Side-chain swaps in an antibody Fv modelled against a DUF3253 protein

The starting design was an antibody Fv that sat against a largely helical patch of a DUF3253 domain-containing protein from Acetobacteraceae. All structures and binding effects described here were predicted by computation, and none was measured in a laboratory.

Target sequence: MMIPPDAAAIAAILDLVTARGPLKSICPTDAARALADSVPDRSTDPEAWRRFLPQVRAAAVHLAQSGQIDILRKGKRIAPEAMHGVVRFRLTTNQEE

Starting design: VH: QVELVQSGAEVKKPGESLKISCKGSGYFIDVYRIGWVRQAPGKGLEWMGIIFLADGDTRYSPSFQGQVTISADKSISTAYLQWSSLKASDTAMYYCARTNFLFKGITFYYWGQGTLVTVSS VL: DIALTQPASVSGSPGQSITISCTGTSSDVGYYDYVSWYQQHPGKAPKLMIYEVSERLSGVSNRFSGSKSGNTASLTISGLQAEDEADYYCSSSASIDSNLVFGGGTKLTVL

Predicted starting complex, target first:
Amino acid sequence: MMIPPDAAAIAAILDLVTARGPLKSICPTDAARALADSVPDRSTDPEAWRRFLPQVRAAAVHLAQSGQIDILRKGKRIAPEAMHGVVRFRLTTNQEE
Amino acid sequence: QVELVQSGAEVKKPGESLKISCKGSGYFIDVYRIGWVRQAPGKGLEWMGIIFLADGDTRYSPSFQGQVTISADKSISTAYLQWSSLKASDTAMYYCARTNFLFKGITFYYWGQGTLVTVSS
Amino acid sequence: DIALTQPASVSGSPGQSITISCTGTSSDVGYYDYVSWYQQHPGKAPKLMIYEVSERLSGVSNRFSGSKSGNTASLTISGLQAEDEADYYCSSSASIDSNLVFGGGTKLTVL
């Protein structure tokens, strides 16, 4: 059974990678901080973004499975299901529609 | 591509009411804000106000407070700009625009195509 | 109202550099770094070029650059080209929850 990923996390990743363009990447923390800054009751805790990391990672898997982004480890694309550890996200550059 | 599609041009008479729309495609989520920007013929851009889609919280430019109503229906991803009684001076192009997670201040990444409103006797 | 001040027009020849200024106050442009620049060709919606004073969006030519000194933000266009002929607007805000102010706009003419 597939659980729908969080729409805000999807939007944050897409907004950030689109602004970076297909030659650059973002880290999951970039998206998590954007989410933490965007909620109506945002915390002043500088670590508040950490609670958004699970949603960001799930959204990235969904986006990569749908062909919208690449998940990168050490600059190389990996399978979305193999995401562990330190990764980055980038707009997909290999020509699928 | 176009992510914000506005309703068509309007020709109205003074005193008539009007409600124009701005429909977003794709993900239209609680954390986005939609702003309205007026541009009178031959003039510059004027920020009219902004709405937070999650709860309808709305902030107006002091120049437009009480002059228009900004509203939204998040179930159909649509924001509205509304006049109860149009004046000839309301003749202008009206743009909706959306914020983006990239920005900490108000900056509009995506813009609608504009709705031309003409008010004349 | 407190508007951001821009020159009404600027002009330059192809290949030259030009600068468009956007002057606010110590409580807005001088305090916050949330200054953006928009380009608008006739009959078209504005297009975001630069945000947070100097950050260029992907797809925007590196001929466009932004900076700020004191209460004045600047947009510089180097290697001026015919398609740069447009109106240019700056904007400033304090936060996502604040008001937004646009500058009056600058018409750039390429001679």
């Amino acid at each position: 059974m597939m659980i729908p990923p969080d729409a805000a996390a999807i939007a944050a990743i897409l907004d950030l990678v689109t602004a970076r363009g297909p030659l650059k990447s973002i880290c999951p923390t970039d998206a998590a901080r954007a989410l933490a800054d965007s909620v109506p009751d945002r915390s002043t805790d500088p670590e508040a973004w950490r609670r958004f990391l699970p949603q960001v990672r799930a959204a990235a898997v969904h986006l990569a499975q749908s062909g919208q982004i690449d998940i990168l480890r050490k600059g190389k694309r990996i399978a979305p299901e193999a995401m562990h550890g330190v990764v980055r996200f980038r707009l997909t550059t290999n020509q699928e529609e | 591509q176009v992510e914000l599609v506005q309703s068509g041009a309007e020709v109205k008479k003074p005193g008539e009411s009007l409600k124009i729309s701005c429909k977003g495609s794709g993900y239209f989520i609680d954390v986005y804000r939609i702003g309205w920007v007026r541009q009178a013929p031959g003039k510059g851009l004027e920020w009219m106000g902004i709405i937070f889609l999650a709860d309808g919280d709305t902030r107006y430019s002091p120049s437009f407070q009480g002059q228009v109503t900004i509203s939204a229906d998040k179930s159909i991803s649509t924001a509205y700009l509304q006049w109860s009684s149009l004046k000839a001076s309301d003749t202008a192009m009206y743009y909706c625009a959306r914020t983006n997670f990239l920005f900490k201040g108000i900056t509009f990444y995506y813009w609608g195509q504009g709705t031309l409103v003409t008010v004349s006797s | 109202d407190i508007a951001l001040t821009q020159p009404a027009s600027v002009s330059g020849s192809p290949g030259q550099s030009i600068t468009i200024s956007c002057t606010g106050t110590s409580s807005d442009v001088g305090y916050y770094d949330y200054v953006s620049w928009y380009q608008q060709h006739p009959g078209k919606a504005p297009k975001l070029m630069i945000y947070e004073v100097s950050e260029r969006l992907s797809g925007v030519s590196n001929r466009f650059s932004g900076s700020k000194s004191g209460n004045t933000a600047s947009l510089t266009i180097s290697g001026l080209q015919a398609e740069d002929e447009a109106d240019y607007y700056c904007s400033s805000s304090a936060s996502i929850d604040s008001n937004l102010v646009f500058g009056g706009g600058t018409k750039l003419t390429v001679l």

Residues are numbered sequentially along each chain. In CDR-H3, VH Phe101 lay against target Ala11, Ala12, Asp15, Ala34, Leu35 and Ser38, while VH Leu102 covered target Leu16 and Ala19. Target Asp15 took hydrogen bonds from VH Tyr32 and the backbone of VH Phe101, formed a salt bridge with VH Arg98 and touched VH Asn100. On a nearby loop, target Pro40 met VH Phe52, and target Arg42 paired with VL Asp97. Each variant was made from the best design so far, called the working design, and compared with it.

The first variant, VH Y32I + R98W, gave a large predicted loss. Isoleucine could not supply the tyrosine's hydrogen bond to target Asp15, nor tryptophan the arginine's charge. Weaker pairing with that carboxylate was a plausible cause, but the variant could not be placed reliably and the swaps were not separated.

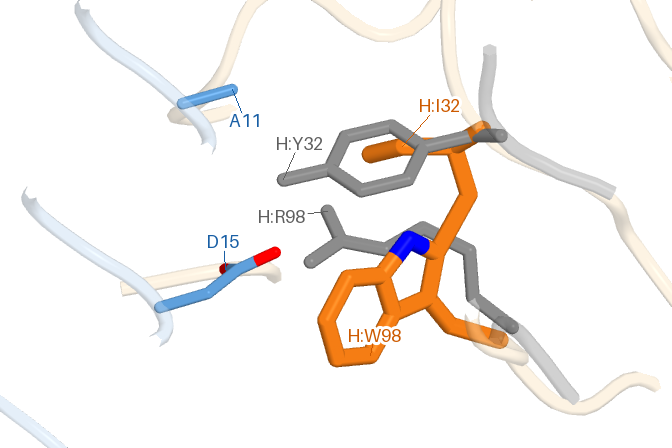
VH Y32I + R98W overlaid on the earlier pose beside target Ala11 and Asp15, with old side chains gray, new ones orange and target residues blue. Dashes in these pictures mark polar contacts in a single prediction; only those that persist from model to model count as bonds in the text.

With VH F101A, computed binding went down sharply. The phenyl ring had rested on an alanine-rich surface, whose short side chains let a large hydrophobic group approach the helices closely. A methyl group probably left that surface uncovered, although no dependable pose emerged to confirm it.

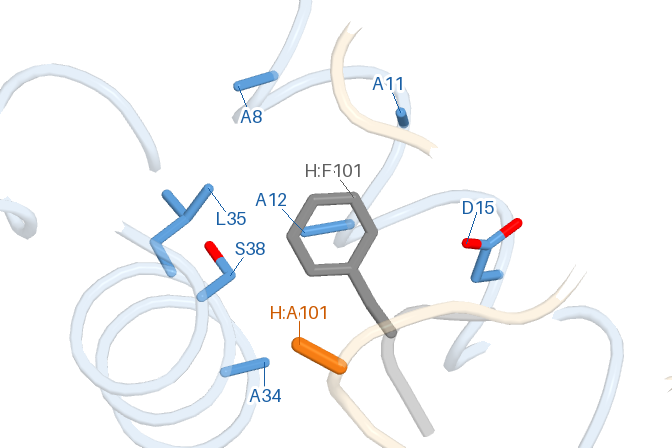
VH F101A overlaid on the earlier pose, with target Ala11, Ala12, Asp15, Ala34, Leu35 and Ser38.

VH N100Y was computed to be unfavorable. The small, polar asparagine had fitted against target Asp15, whereas the tyrosine's position was uncertain. Its ring may have crowded the groups gathered around that aspartate.

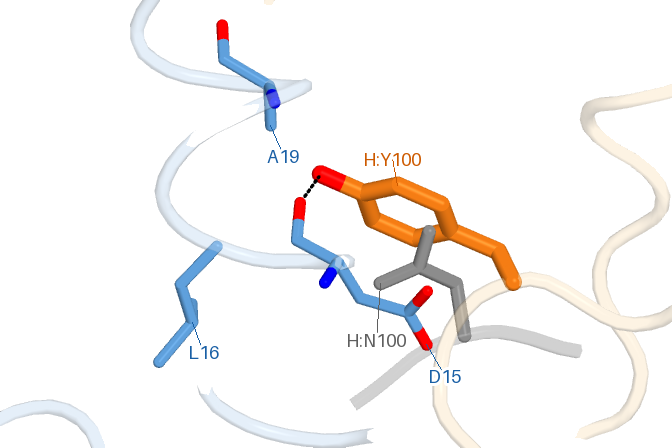
VH N100Y near target Asp15, Leu16 and Ala19.

VH Y32N + L102F was predicted to be harmful. It shortened the side chain that had reached target Ala11 and Asp15 and enlarged the one on target Leu16 and Ala19. Either change could have spoiled the fit, and the modelled complex was too uncertain to distinguish them.

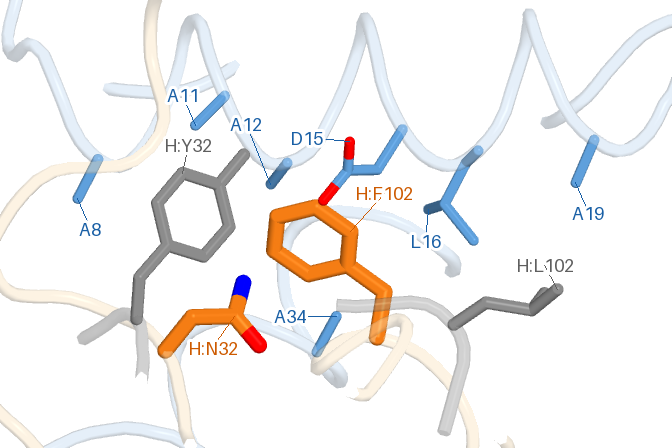
VH Y32N + L102F with target Ala11, Asp15, Leu16 and Ala19.

VH Y109Q + VL A94K brought a large predicted gain and became the working design. VH Tyr109 had only grazed target Thr18, and neither its replacement nor either residue at VL position 94 kept a consistent hold on the target. Elsewhere, VH Phe52 left target Pro40, and the salt bridges from VH Arg98 to target Asp15 and from VL Asp97 to target Arg42 disappeared. These contacts did not explain the gain. An indirect effect on the binder's loops was possible, but neither swap could be credited alone.

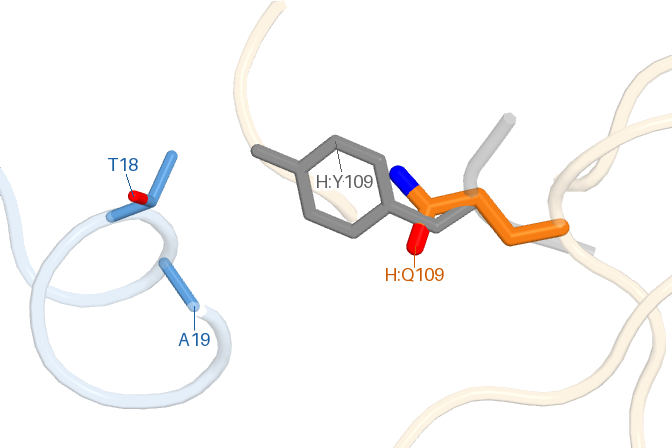
VH Y109Q beside target Thr18 and Ala19.

On this new background, VH Y32R + L102Y was computed to be strongly unfavorable. Arginine might seem a natural partner for target Asp15, but it lacked the ring that had lain against target Ala11, while tyrosine brought bulk and a hydroxyl to the position facing nonpolar target Leu16 and Ala19. Without a trustworthy pose, both explanations remained conjecture.

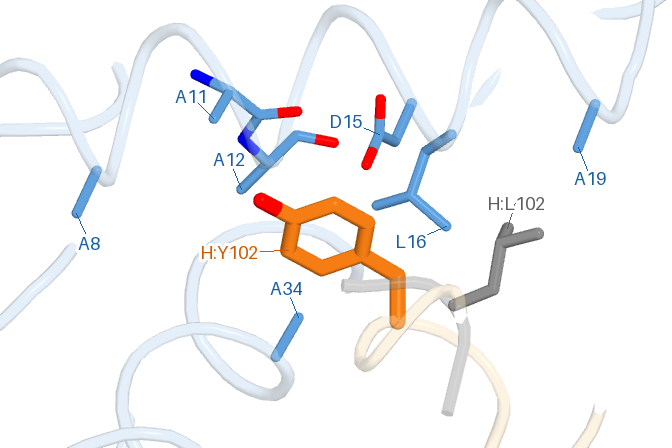
VH L102Y with target Asp15, Leu16 and Ala19 among the surrounding residues.

Computed binding fell steeply with VH L102F + VL I96D. VL Ile96 had leaned on target Ser38, and aspartate replaced its hydrocarbon with a charge that would be costly to bury. The new contacts could not be established. An aromatic residue at VH position 102 had again accompanied a loss, suggesting that leucine suited the site better, though that position was never changed alone.

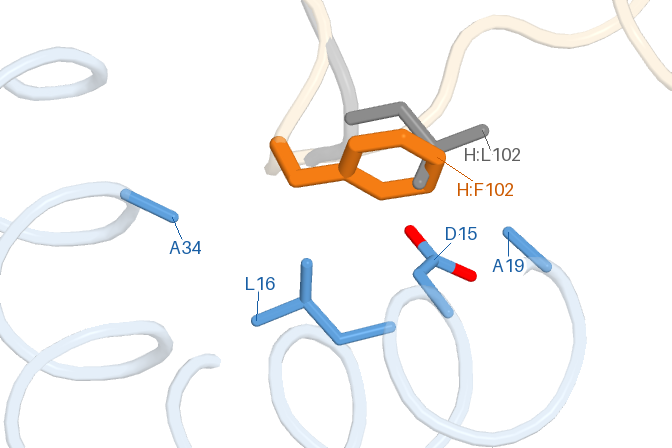
VH L102F near target Asp15, Leu16, Ala19 and Ala34.

The single swap VH F101W produced a predicted loss. Tryptophan touched the same target residues as phenylalanine did in the working design, namely Ala8, Ala11, Ala12, Asp15, Ala34, Leu35 and Ser38, and kept the backbone hydrogen bond to Asp15. However, neighbouring VH Leu102 came away from target Leu16. The larger ring seemed to fit only at the expense of the packing next to it.

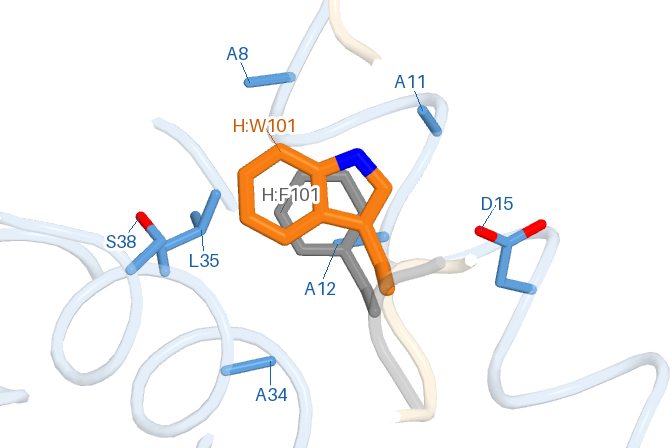
VH F101W among target Ala8, Ala11, Ala12, Asp15, Ala34, Leu35 and Ser38.

VL Y32L, in CDR-L1, was predicted to be helpful and was carried forward. Neither tyrosine nor leucine made lasting contact with the target, so the interface offered no direct explanation. The smaller side chain may have let nearby binder loops settle more favorably.

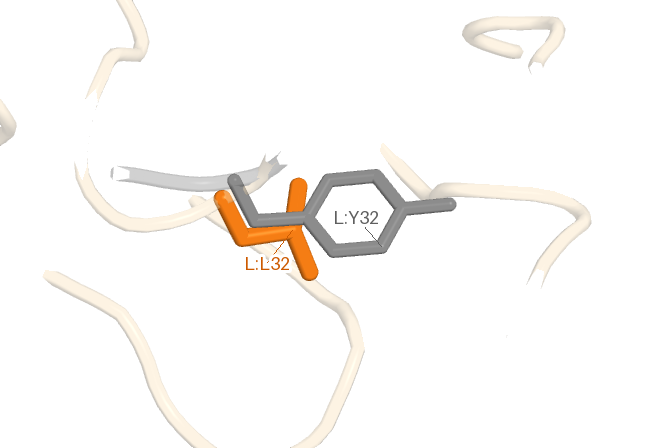
VL Y32L, with no target residue close enough to be drawn.

VH F52Y was predicted to be harmless, leaving computed binding about the same, and the working design kept its phenylalanine. This CDR-H2 position had already lost touch with target Pro40, and the added hydroxyl found no regular partner on the target either.

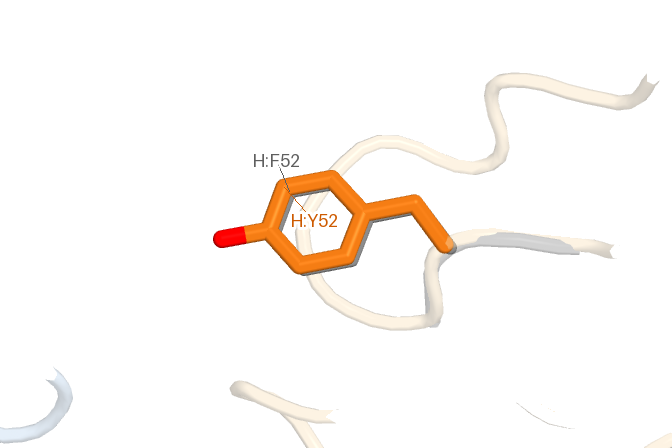
VH F52Y, with no target residue within drawing distance.

For VH Y32F, the result was a large predicted loss. The ring still lay on target Ala11 and Asp15, but without the hydroxyl its hydrogen bond to Asp15 was gone, and the binder shifted. VH Tyr27 now touched and hydrogen-bonded to that aspartate, and VH Ile29 met target Ala7. In exchange, VH Phe28 left target Ile10, VH Leu102 left target Ala19, and VH Arg33 lost its hydrogen bond to the backbone of target Ser38. Because only the hydroxyl had been removed, its bond appeared to hold the wider interface in register.

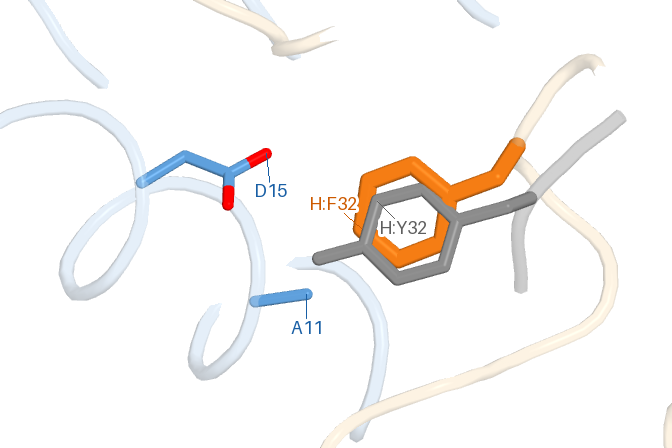
VH Y32F beside target Ala11 and Asp15.

VH F101L + K104S sent computed binding far down. Leucine kept the backbone hydrogen bond to target Asp15 but covered only target Ala11 and Ala12, and serine scarcely reached target Asp37, where the lysine had rested. The binder slid, restoring VH Phe52 on target Pro40 and the salt bridge from VH Arg98 to target Asp15, and bringing VL Leu57 onto target Ala19. Packing was lost between VH Val31 and target Ala7, VH Asn100 and target Asp15, and VL Asp97 and target Pro40. Removal of the ring probably contributed, as with F101A, but its share was not isolated.

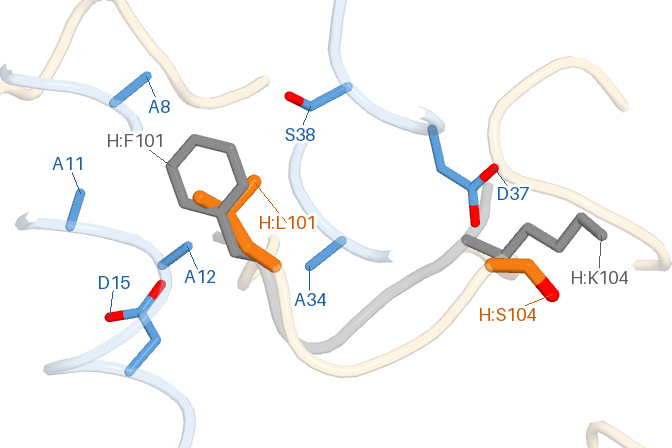
VH F101L + K104S with target Ala11, Ala12, Asp15, Ala34, Asp37 and Ser38.

VH R33T was predicted to be very harmful. Arginine had donated a hydrogen bond to the backbone of target Ser38, at the end of a helix, where exposed carbonyls tend to suit a positive donor. Threonine made no persistent contact, presumably because it was too short to span the gap.

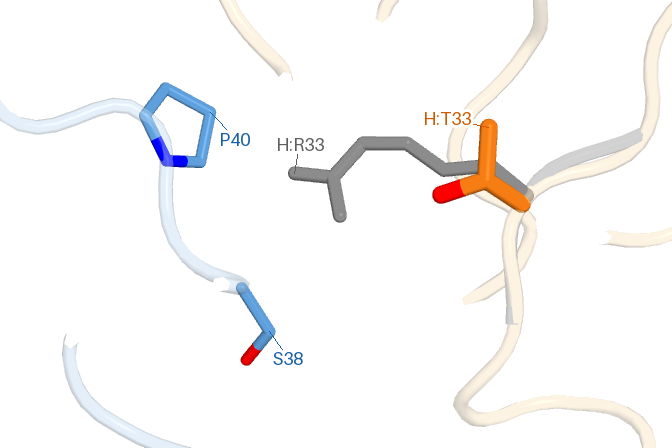
VH R33T near target Ser38 and Pro40.

A large predicted loss followed VH Y32P + F101R. The binder adopted a different pose, in which neither position bonded to target Asp15. Proline merely brushed target Asp37, while arginine formed a salt bridge with it and lay along target Arg33 and Ala34. A charged side chain was probably ill suited to the hydrophobic patch, and proline may also have distorted CDR-H1.

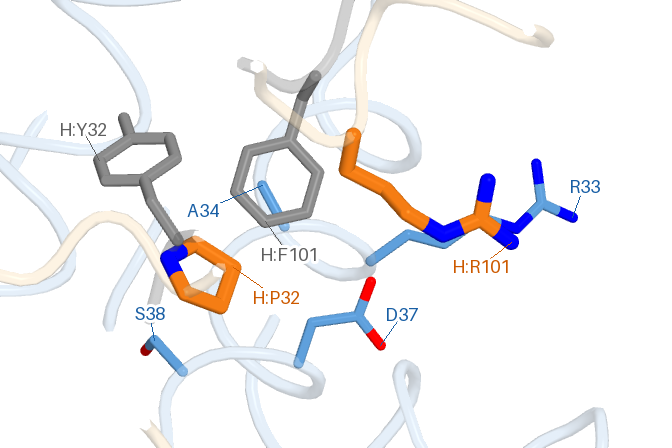
VH Y32P + F101R, with the old binder overlaid on the new pose, beside target Arg33, Ala34, Asp37 and Ser38.

VH K104D + VL D97N was computed to be highly unfavorable. The new VH aspartate gained a salt bridge with target Arg42 but put a negative charge next to target Asp37, where lysine had offered a positive one. VL Asp97 had rested on target Pro40 and hydrogen-bonded to the backbone of target Asp41, whereas asparagine bonded only to the Pro40 backbone. Both charge repulsion and the altered grip on the loop could have contributed.

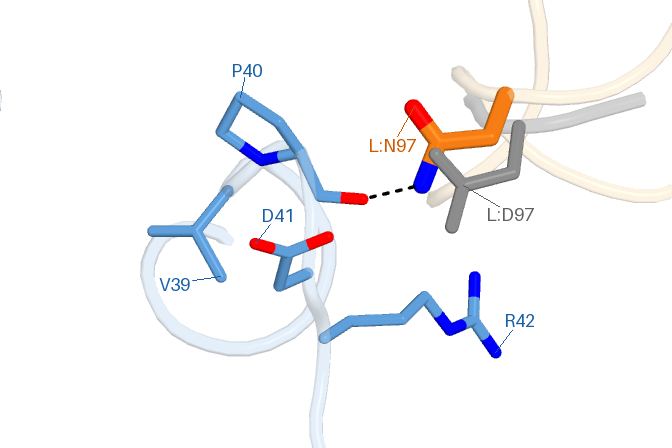
VL D97N beside target Val39, Pro40, Asp41 and Arg42.

With VH N100R + VL D97Q, computed binding dropped heavily. Despite its complementary charge, arginine may have been too large for the asparagine's place beside target Asp15, as suspected for tyrosine. Glutamine also lengthened and neutralized the side chain that had met the backbone of target Asp41. No reliable placement was available to test either idea.

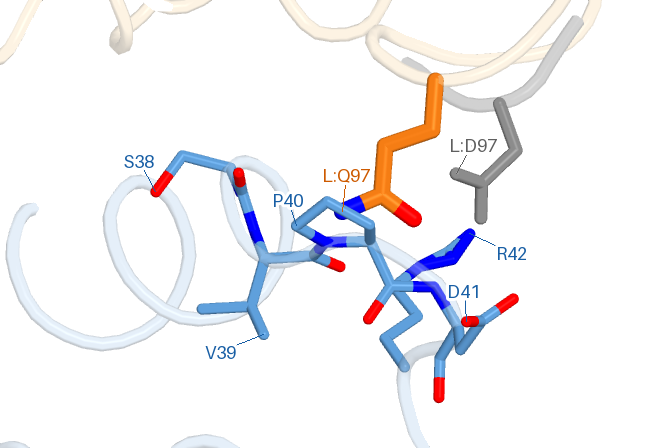
VL D97Q overlaid on the earlier pose, with target Ser38, Val39, Pro40, Asp41 and Arg42.

The best design overall carried VH Y109Q + VL A94K + VL Y32L. It showed a large predicted gain over the start, and its interface was modelled with confidence.

Final design: VH: QVELVQSGAEVKKPGESLKISCKGSGYFIDVYRIGWVRQAPGKGLEWMGIIFLADGDTRYSPSFQGQVTISADKSISTAYLQWSSLKASDTAMYYCARTNFLFKGITFQYWGQGTLVTVSS VL: DIALTQPASVSGSPGQSITISCTGTSSDVGYLDYVSWYQQHPGKAPKLMIYEVSERLSGVSNRFSGSKSGNTASLTISGLQAEDEADYYCSSSKSIDSNLVFGGGTKLTVL

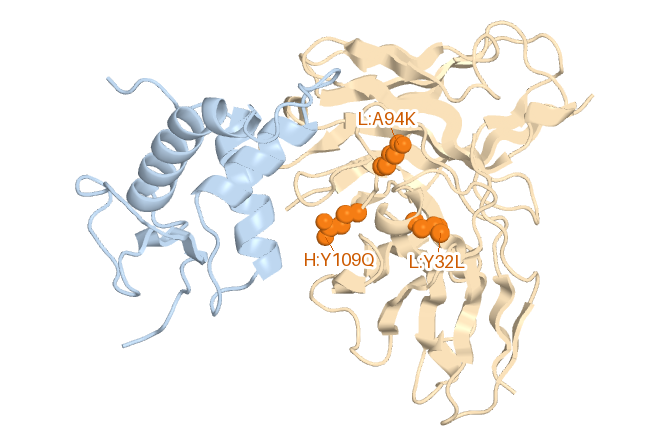
The whole final complex, with the target pale blue, the binder pale orange and the side chains changed by VH Y109Q + VL A94K + VL Y32L as orange spheres.

Against this target, the predictions favored a binder that covered the alanine-rich helical surface and hydrogen-bonded to Asp15. Phenylalanine at VH 101 supplied the hydrophobic ring, tyrosine at VH 32 the hydroxyl for target Asp15, and arginine at VH 33 a long donor for the backbone of target Ser38, with a compact asparagine preferred at VH 100. Less certainly, since they changed only in pairs, the predictions favored leucine at VH 102 on target Leu16 and Ala19, lysine at VH 104 beside target Asp37, and aspartate at VL 97 against target Pro40 and Asp41. VH Phe28 and Val31 added nonpolar packing around target Ala7 but were never varied.

The predictions disfavored shrinking or enlarging the central ring, removing the donors at VH 32 and 33, crowding target Asp15 and, probably, placing an acid beside target Asp37. Extra salt bridges were no assurance of better computed binding. The predicted gains came from positions with little or no target contact, while the central side chains were left in place.